Mutating an antibody Fv against Flavobacterium ParE

The target is plasmid stabilization system protein ParE from an unclassified Flavobacterium.

Target sequence: MEKNLKVVWTDTAKNHLKTIFNYYKEKSIQGANNIKSEILGTTKNIHFREQYQRDEIEPEYRRIIVRDYKILYFVKDEVIYISKIFSTKRNL

Starting Fv, numbered sequentially along each chain: VH: QVQLVQSGAEVKKPGASVKLSCKASGFTLRSSDISWVRQAPGQGLEWMGEIFSKRGKTNYAQKFQGRVTITADTSTSTAYMELSSLRSEDTAVYYCARENFLFSSGESGVPALTLDSWGQGTLVTVSS VL: DIQMTQSPSSLSASVGDKVTITCHASQGISDDLAWYQQKPGKAPKPLIYAASNLQSGVPSRFSGGGSGADYTLTISSLQPEDFATYYCQQYYDLPLTFGQGTKVEIK

Backbone model:
């Protein structure tokens, strides 16, 4: 049984989540908290390097879809790095 | 260094209005949100409202709805709060504070919204 | 509105004591809770965010805990500079609301 890999956020991904949070917060703080929790819950459940498929555009990353957001991660030295989060439908 | 510098103390009569300023430095006001919080003498903290500086959208606590106006001028990096129809119970120290989205220093990263930088406060005294 | 109730309203303790302050929310707030320290004549200073995470520069004797509707702030070994009033604050929903405060006095 493979052991769960540690999940670490890059500064770039942290800033992306901040931008997303602030976008929703302008509408409602509860909506912002909901998307925050959904993204964090999804990334917390990444345990294995090949758990999600490779991104078609940037295949060095693996991708997760949450609503219309794409979350990109890669694995290095047995650590999962959350690297980018961006909207597939809007610029934020 | 993040800093919020507020305008000086005010003395007002009942029925008047007051407009307080909060000048930001060390961060970009356009990309930040500002809360206003007051504290009556010997009392706790009371949130009045906030402004999303980029688009100027505001949210006010219902207690102040109709009496408070919060604005921001991103060209001068200054937020404002105006309170009208002043009463003696509006005597308080008024703070502006930056709302910030933080990640913990831990590897898992736990984001939070906090009031992470506060102005020095402005005393408004309402007396006849 | 989410009401925040702190206990106790005040306390006296000796240097070196363990102090625990509780904060009860009128509904679950999903760890969207901050703690602030305020000394007389000063603006509040953030201590803890997301229920349990120390703000940068805050001594490790401070810790936060709890979940759901019930949260705690603990000072493991009270120091003279910890004389202050402490506030919890929820940011789960608007309006943002604070507890009424807990005044900590050093014997």
């Amino acid at each position: 049984m493979e052991k769960n890999l540690k999940v670490v956020w890059t500064d770039t991904a942290k800033n992306h989540l901040k931008t997303i949070f602030n976008y929703y917060k302008e509408k409602s703080i509860q909506g912002a908290n909901n998307i925050k929790s959904e993204i964090l819950g999804t990334t917390k459940n990444i345990h294995f390097r090949e758990q999600y498929q490779r991104d078609e555009i940037e295949p060095e990353y693996r991708r997760i879809i949450v609503r219309d957001y794409k979350i990109l991660y890669f694995v290095k030295d047995e650590v999962i790095y959350i690297s980018k989060i961006f909207s597939t439908k809007r610029n934020l | 260094q993040v800093q919020l510098v507020q305008s000086g103390a005010e003395v007002k009569k009942p029925g008047a209005s007051v407009k307080l300023s909060c000048k930001a430095s060390g961060f970009t006001l356009r990309s930040s949100d500002i809360s206003w919080v007051r504290q009556a003498p010997g009392q706790g903290l009371e949130w009045m409202g906030e402004i999303f500086s980029k688009r100027g959208k505001t949210n006010y606590a219902q207690k102040f709805q109709g009496r408070v106006t919060i604005t921001a001028d991103t060209s001068t990096s200054t937020a404002y709060m105006e309170l009208s129809s002043l009463r003696s119970e509006d005597t308080a120290v008024y703070y502006c504070a930056r709302e910030n989205f933080l990640f913990s220093s831990g590897e898992s990263g736990v984001p939070a919204l906090t009031l992470d930088s506060w102005g020095q406060g402005t005393l408004v005294t309402v007396s006849s | 509105d989410i009401q925040m109730t702190q206990s106790p309203s005040s306390l006296s303790a000796s240097v070196g004591d363990k102090v625990t302050i509780t904060c009860h929310a009128s509904q679950g707030i999903s760890d969207d809770l901050a703690w602030y320290q305020q000394k007389p004549g000063k603006a509040p200073k953030p201590l803890i965010y997301a229920a349990s995470n120390l703000q940068s520069g805050v001594p490790s004797r401070f810790s936060g805990g709890g979940s759901g509707a019930d949260y705690t702030l603990t000072i493991s070994s009270l120091q003279p500079e910890d004389f202050a009033t402490y506030y919890c604050q929820q940011y789960y929903d608007l309006p943002l609301t604070f507890g009424q405060g807990t005044k900590v006095e050093i014997k």

All structures and binding changes here are computed predictions, not laboratory measurements.

Step 1. Can you tell me if heavy-chain L113Q compromises binding?

Prediction: Yes, modelled binding is compromised. This CDR-H3 mutation swaps a hydrophobic side chain for a polar amide, but neither version docks reliably, so contacts cannot explain the loss. The starting Fv remains the template, the best design so far, on which each step builds.

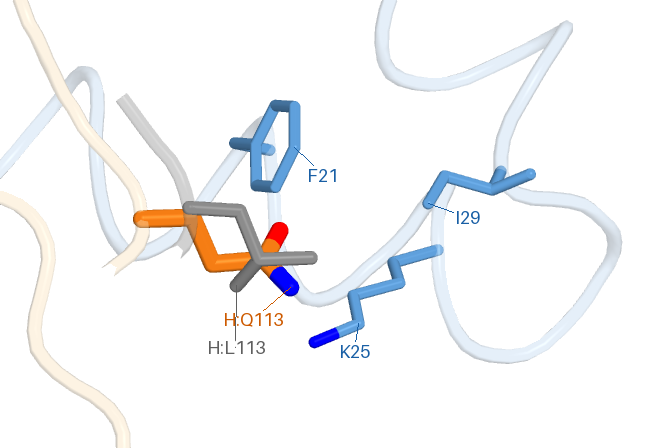
Heavy-chain L113Q, with the old side chain gray, the new one orange, and target Phe21, Lys25 and Ile29 blue. Only one of the repeated predictions is pictured each time, with dashes for its possible hydrogen bonds; the text follows the consensus of the predictions, so the two can differ.

Step 2. Could you estimate whether heavy-chain K57N strengthens, weakens or preserves binding?

Prediction: It weakens binding, by this estimate. CDR-H2 loses a long, positively charged side chain, though the complex is too uncertain to show why that matters. Lys57 stays.

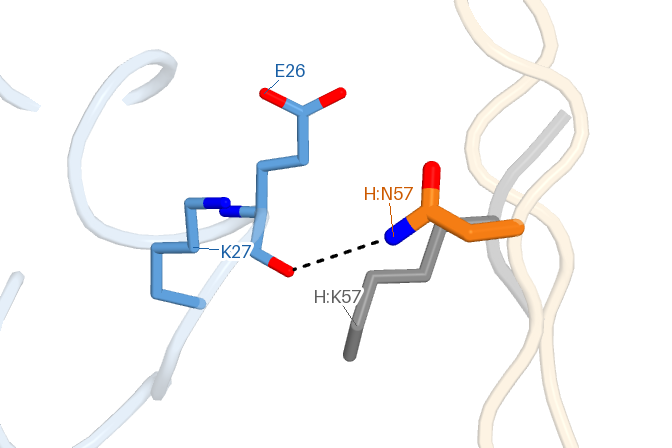
Heavy-chain K57N with target Glu26 and Lys27.

Step 3. What happens to binding in the heavy-chain L113S variant?

Prediction: It likely goes down. The Fv still has no dependable placement, but two unfavorable polar replacements suggest that this position prefers a hydrophobic side chain. Leu113 stays.

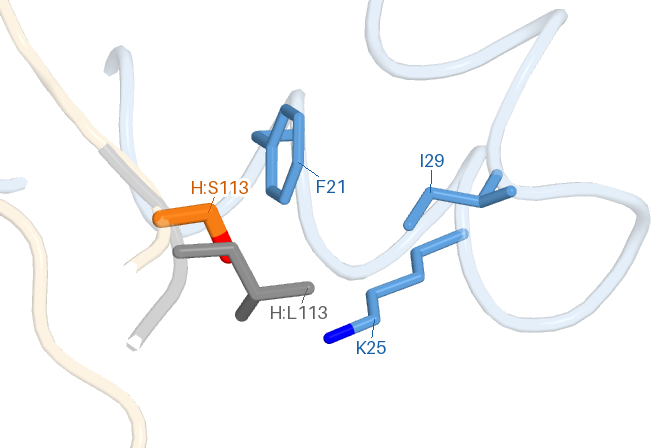
Heavy-chain L113S with target Phe21, Lys25 and Ile29.

Step 4. Do heavy-chain S108D and light-chain D32N together compromise binding?

Prediction: They don't; they are expected to strengthen it. The Fv now docks credibly. Light-chain Asn32 in CDR-L1 hydrogen-bonds to target Lys36, while heavy-chain Asp108 in CDR-H3 finds no consistent partner. This step cannot divide the credit, and both mutations enter the template.

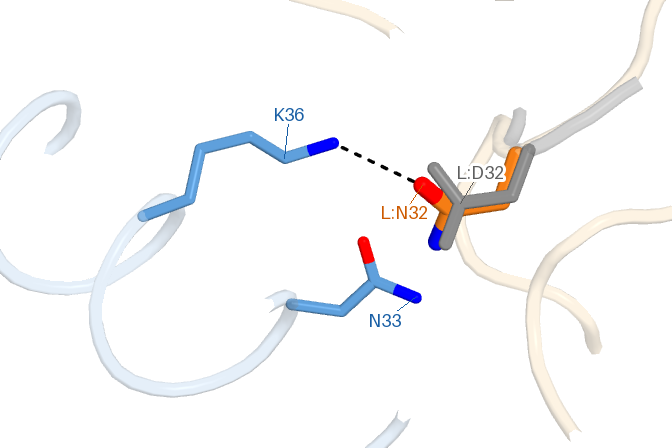
Light-chain D32N with target Asn33 and Lys36.

Step 5. By your best estimate, does heavy-chain S104E strengthen, weaken or preserve binding?

Prediction: It strengthens predicted binding. Ser104 in CDR-H3 only grazes target Lys14, whereas Glu104 and heavy-chain Gly106 both hydrogen-bond to it through their backbones. Light-chain Asp93 also settles against target Gln30. A negative charge may suit the neighborhood of this lysine, although no salt bridge appears. Glu104 is kept.

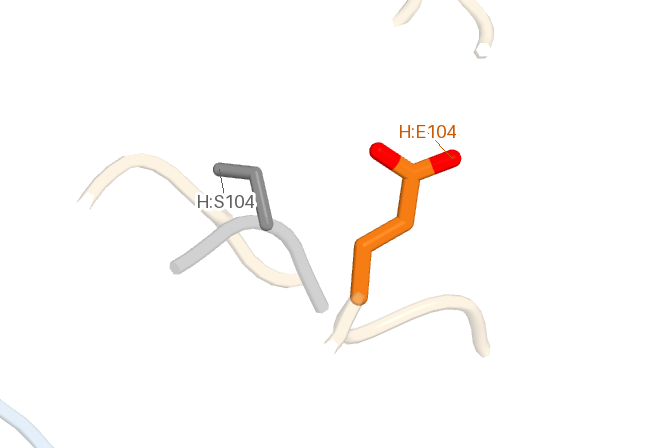
Heavy-chain S104E, with no target residue near enough to draw.

Step 6. What happens to binding with light-chain N32D?

Prediction: It likely drops. Asn32 rests against target Asn33 and hydrogen-bonds to target Lys36. Aspartate makes a salt bridge with that lysine but loses the packing, apparently a poor exchange. This reversal isolates part of step 4 and supports keeping the neutral amide, which stays.

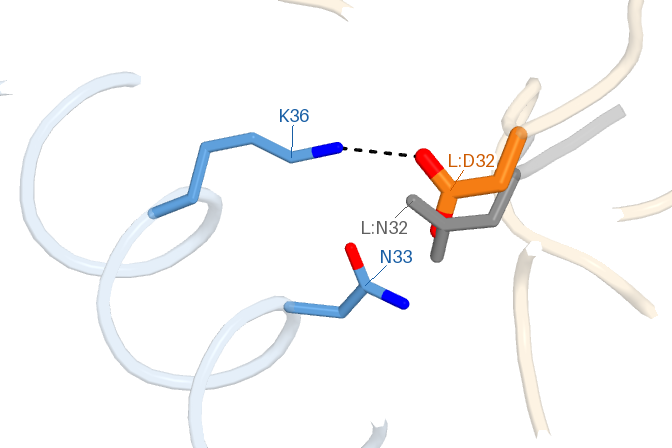
Light-chain N32D with target Asn33 and Lys36.

Step 7. Can you tell me if light-chain N32W compromises binding?

Prediction: Yes, severely, in the model. Where asparagine engages target Asn33 and Lys36, tryptophan leaves the Fv without a reliable placement. Its large ring probably does not fit this polar site. The template keeps Asn32.

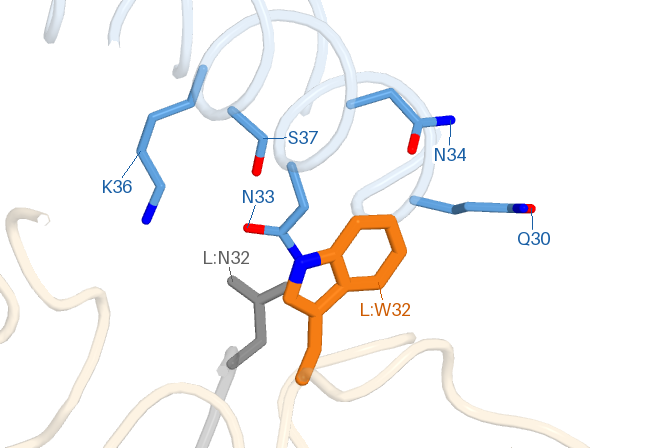
Light-chain N32W with target Gln30, Asn33, Asn34, Lys36 and Ser37.

Step 8. Would you expect light-chain Y91W to strengthen, weaken or preserve binding?

Prediction: It strengthens binding greatly, by this estimate. Trp91 in CDR-L3 retains tyrosine's backbone hydrogen bond to target Asn33 and adds packing against target Ile29, plausibly because the broader ring reaches that hydrophobic side chain.

CDR-H3 contacts change too and may contribute. Heavy-chain Asn100 gains a hydrogen bond to target Lys18, while heavy-chain Phe101 and the Pro111 backbone engage target Lys36. Heavy-chain Gly106, Glu107 and Pro111 release target Lys14, Val8 and Leu17, respectively. Trp91 joins the template.

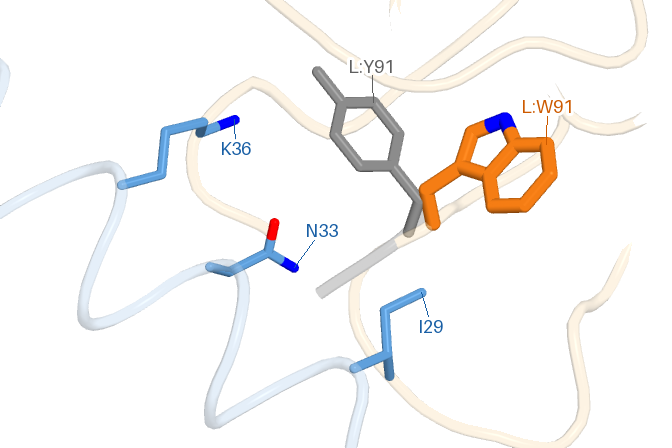
Light-chain Y91W with target Ile29, Asn33 and Lys36.

Step 9. What happens to binding in the light-chain L96Y variant?

Prediction: It likely stays put. Tyr96 in CDR-L3 presses against target Ile29, which leucine only brushes. However, heavy-chain Leu113 and light-chain Trp91 lose their hold on that isoleucine, and Trp91 loses its bond to target Asn33. The new contact seems merely to displace others, and Leu96 stays.

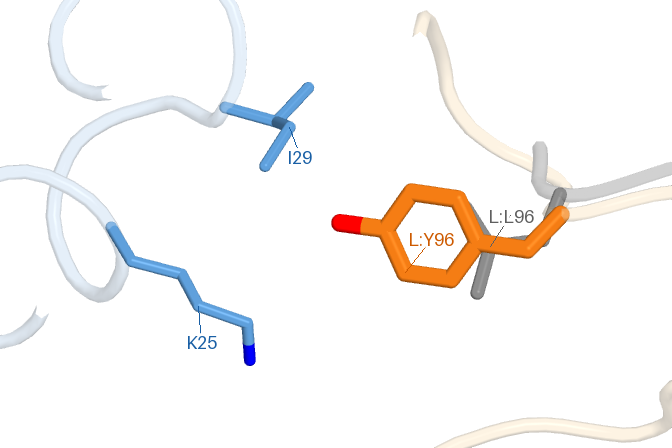
Light-chain L96Y with target Lys25 and Ile29.

Step 10. Does heavy-chain A112G compromise binding?

Prediction: It doesn't; it strengthens computed binding. Both residues make only glancing contact with target Lys36, so contacts do not explain the gain. Glycine's backbone freedom may help CDR-H3 seat the neighboring residues. Gly112 is carried forward.

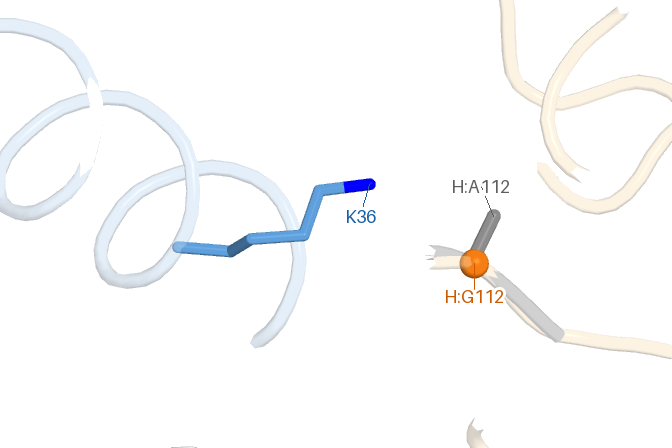
Heavy-chain A112G with target Lys36.

Step 11. Could you estimate whether heavy-chain F103P plus L113G strengthens, weakens or preserves binding?

Prediction: The pair weakens it greatly, by this estimate. In CDR-H3, Phe103 lies against target Trp9, Lys14 and Leu17, and Leu113 against target Phe21, Lys25 and Ile29. Neither replacement maintains contact. The Fv shifts, forming some new interactions but losing hydrogen bonds to target Lys18 and Glu26. Lost hydrophobic burial is the probable cause, though neither mutation can be blamed alone. Both are discarded.

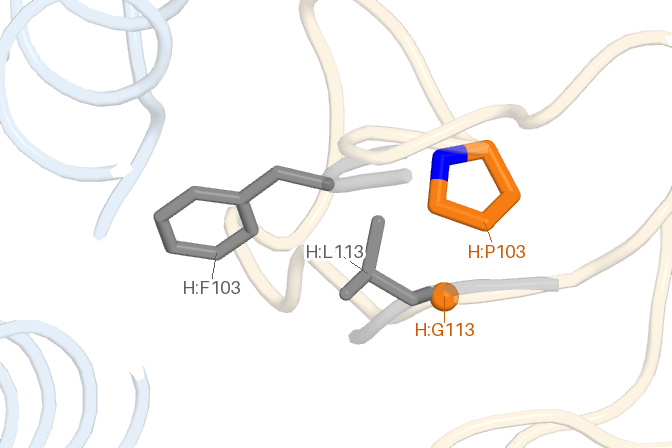
Heavy-chain F103P and L113G, with the old binder overlaid on the new pose and no target residue near enough to draw.

Step 12. What happens to binding with heavy-chain S105D?

Prediction: It likely holds steady. Serine and aspartate at this CDR-H3 position both just skim target Lys14, and the added charge forms no salt bridge. Ser105 stays.

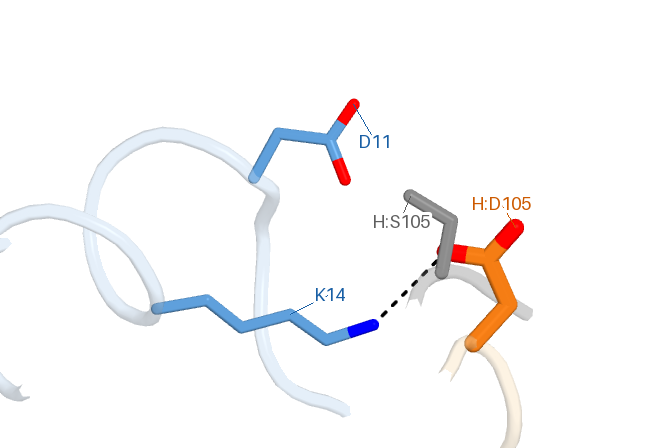
Heavy-chain S105D with target Asp11 and Lys14.

Step 13. Can you tell me if heavy-chain S105F compromises binding?

Prediction: No, predicted binding is about the same. Phenylalanine reaches target Asp11, a charged partner offering little to a nonpolar ring, while heavy-chain Lys57 loses its packing against target Glu26. With steps 12 and 13 both neutral, this position looks tolerant. The template is unchanged.

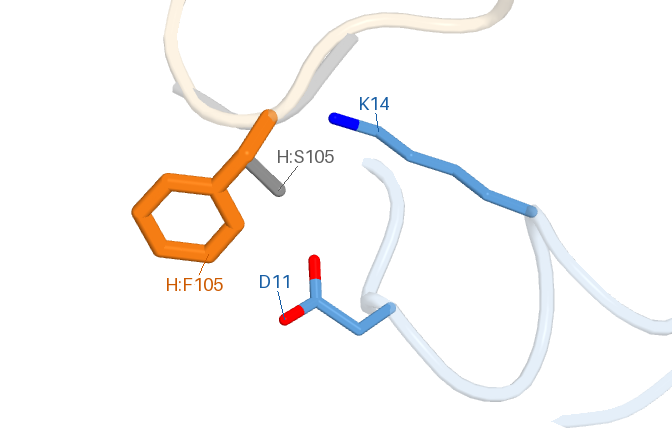
Heavy-chain S105F with target Asp11 and Lys14.

Step 14. Would you expect heavy-chain R55L with light-chain W91H to strengthen, weaken or preserve binding?

Prediction: The pair weakens it, by this estimate. In CDR-H2, Leu55 replaces arginine's salt bridge to target Glu26 with simple packing. Light-chain His91 keeps the backbone bond to target Asn33 but loses target Ile29. Light-chain Tyr92 gains a backbone bond to target Asn33, and heavy-chain Glu104 loses its own to target Lys14. Either mutation could be responsible, and neither is kept.

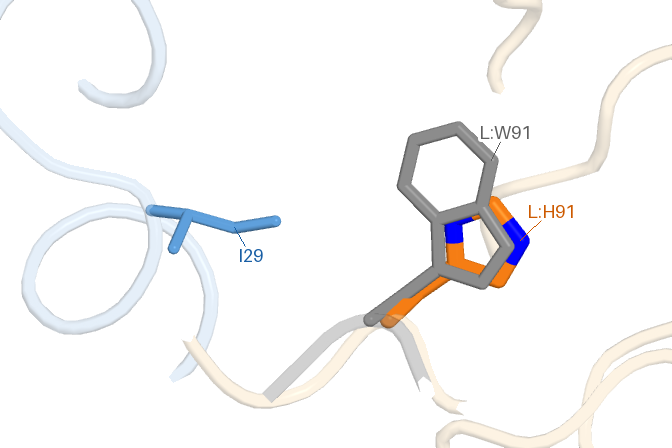
Light-chain W91H with target Ile29.

Step 15. What happens to binding in the light-chain D93Y variant?

Prediction: It likely changes little. Tyr93 in CDR-L3 still leans on target Gln30 but lacks aspartate's hydrogen bond to it. New packing between light-chain Leu94 and target Ile29 may compensate. Asp93 stays.

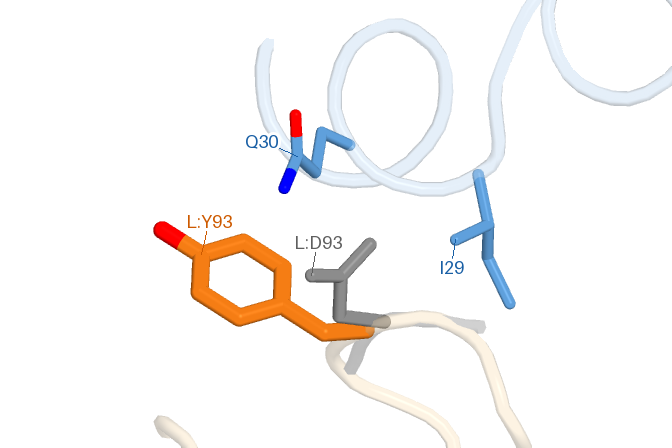
Light-chain D93Y with target Ile29 and Gln30.

Step 16. Does heavy-chain F52T compromise binding?

Prediction: No, modelled binding is essentially unchanged. Phe52 in CDR-H2 covers target Lys25 and Glu26, whereas threonine touches only the glutamate and adds a hydrogen bond to it. Heavy-chain Glu50 gains a salt bridge to that lysine. At the target glutamate, heavy-chain Arg55 trades its salt bridge for packing and a backbone bond, and heavy-chain Lys57 lets go. These changes appear to cancel, and Phe52 stays.

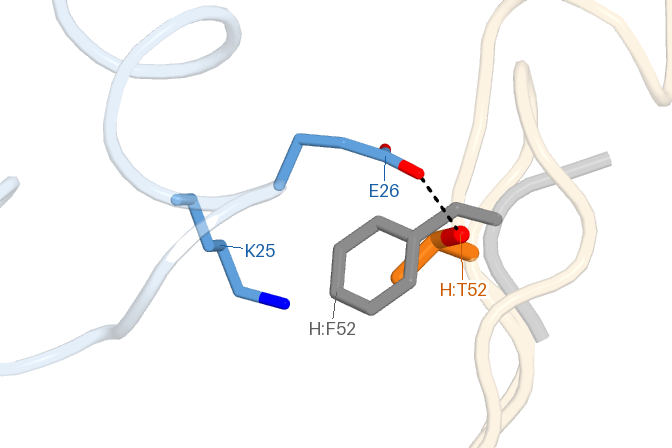
Heavy-chain F52T with target Lys25 and Glu26.

Step 17. By your best estimate, does heavy-chain G112R strengthen, weaken or preserve binding?

Prediction: It sharply weakens predicted binding. Glycine grazes target Lys36, while arginine finds no stable partner. Heavy-chain Leu113 loses target Lys25 and Ile29, and heavy-chain Asn100 loses target Lys18, despite gains elsewhere at target Lys25 and Gln30. A bulky cation near target lysines may disturb the loop. Gly112 stays.

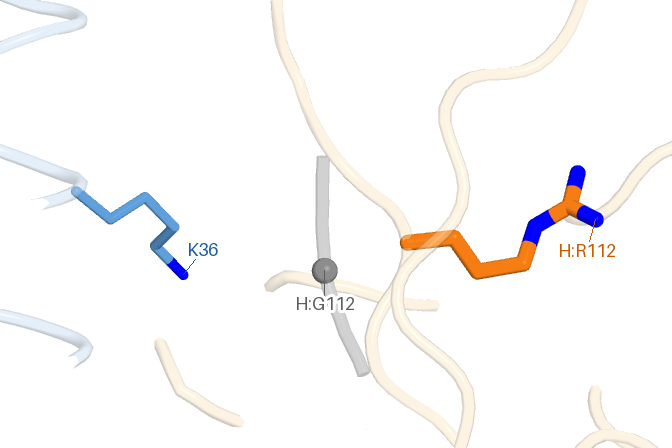
Heavy-chain G112R with target Lys36.

The best design overall is the template from step 10, carrying heavy-chain S104E, S108D and A112G with light-chain D32N and Y91W. It has a confidently modelled interface and is predicted to bind far better than the starting Fv.

Final sequence: VH: QVQLVQSGAEVKKPGASVKLSCKASGFTLRSSDISWVRQAPGQGLEWMGEIFSKRGKTNYAQKFQGRVTITADTSTSTAYMELSSLRSEDTAVYYCARENFLFESGEDGVPGLTLDSWGQGTLVTVSS VL: DIQMTQSPSSLSASVGDKVTITCHASQGISDNLAWYQQKPGKAPKPLIYAASNLQSGVPSRFSGGGSGADYTLTISSLQPEDFATYYCQQWYDLPLTFGQGTKVEIK

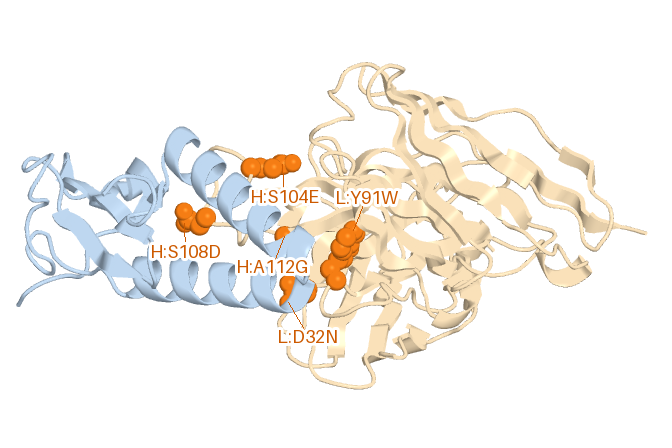
The final complex, with the target pale blue, the binder pale orange and side chains that differ from the start as orange spheres.

The predictions favor hydrophobic side chains laid against this mostly helical site. Heavy-chain Phe101, Phe103, Pro111 and Leu113 together cover target Trp9, Leu17, Phe21, Ile29 and Leu40. Light-chain position 91 does best with tryptophan, which also reaches target Ile29. Among the residues tried, the predictions prefer asparagine at light-chain 32, glutamate at heavy-chain 104 and glycine at heavy-chain 112. Heavy-chain Asp108 is never tested alone.

Polar partners complete the modelled interface. Heavy-chain Asp33 and Glu99 pair with target Lys25, heavy-chain Arg55 and Lys57 engage target Glu26, and heavy-chain Asn100 bonds to target Lys18. Heavy-chain 52 and 105 and light-chain 93 and 96 tolerate the replacements tried without benefit.

The predictions disfavor polar residues at heavy-chain 113, arginine at heavy-chain 112, and aspartate or tryptophan at light-chain 32. They also argue against removing heavy-chain Phe103 together with Leu113, or heavy-chain Arg55 together with light-chain Trp91.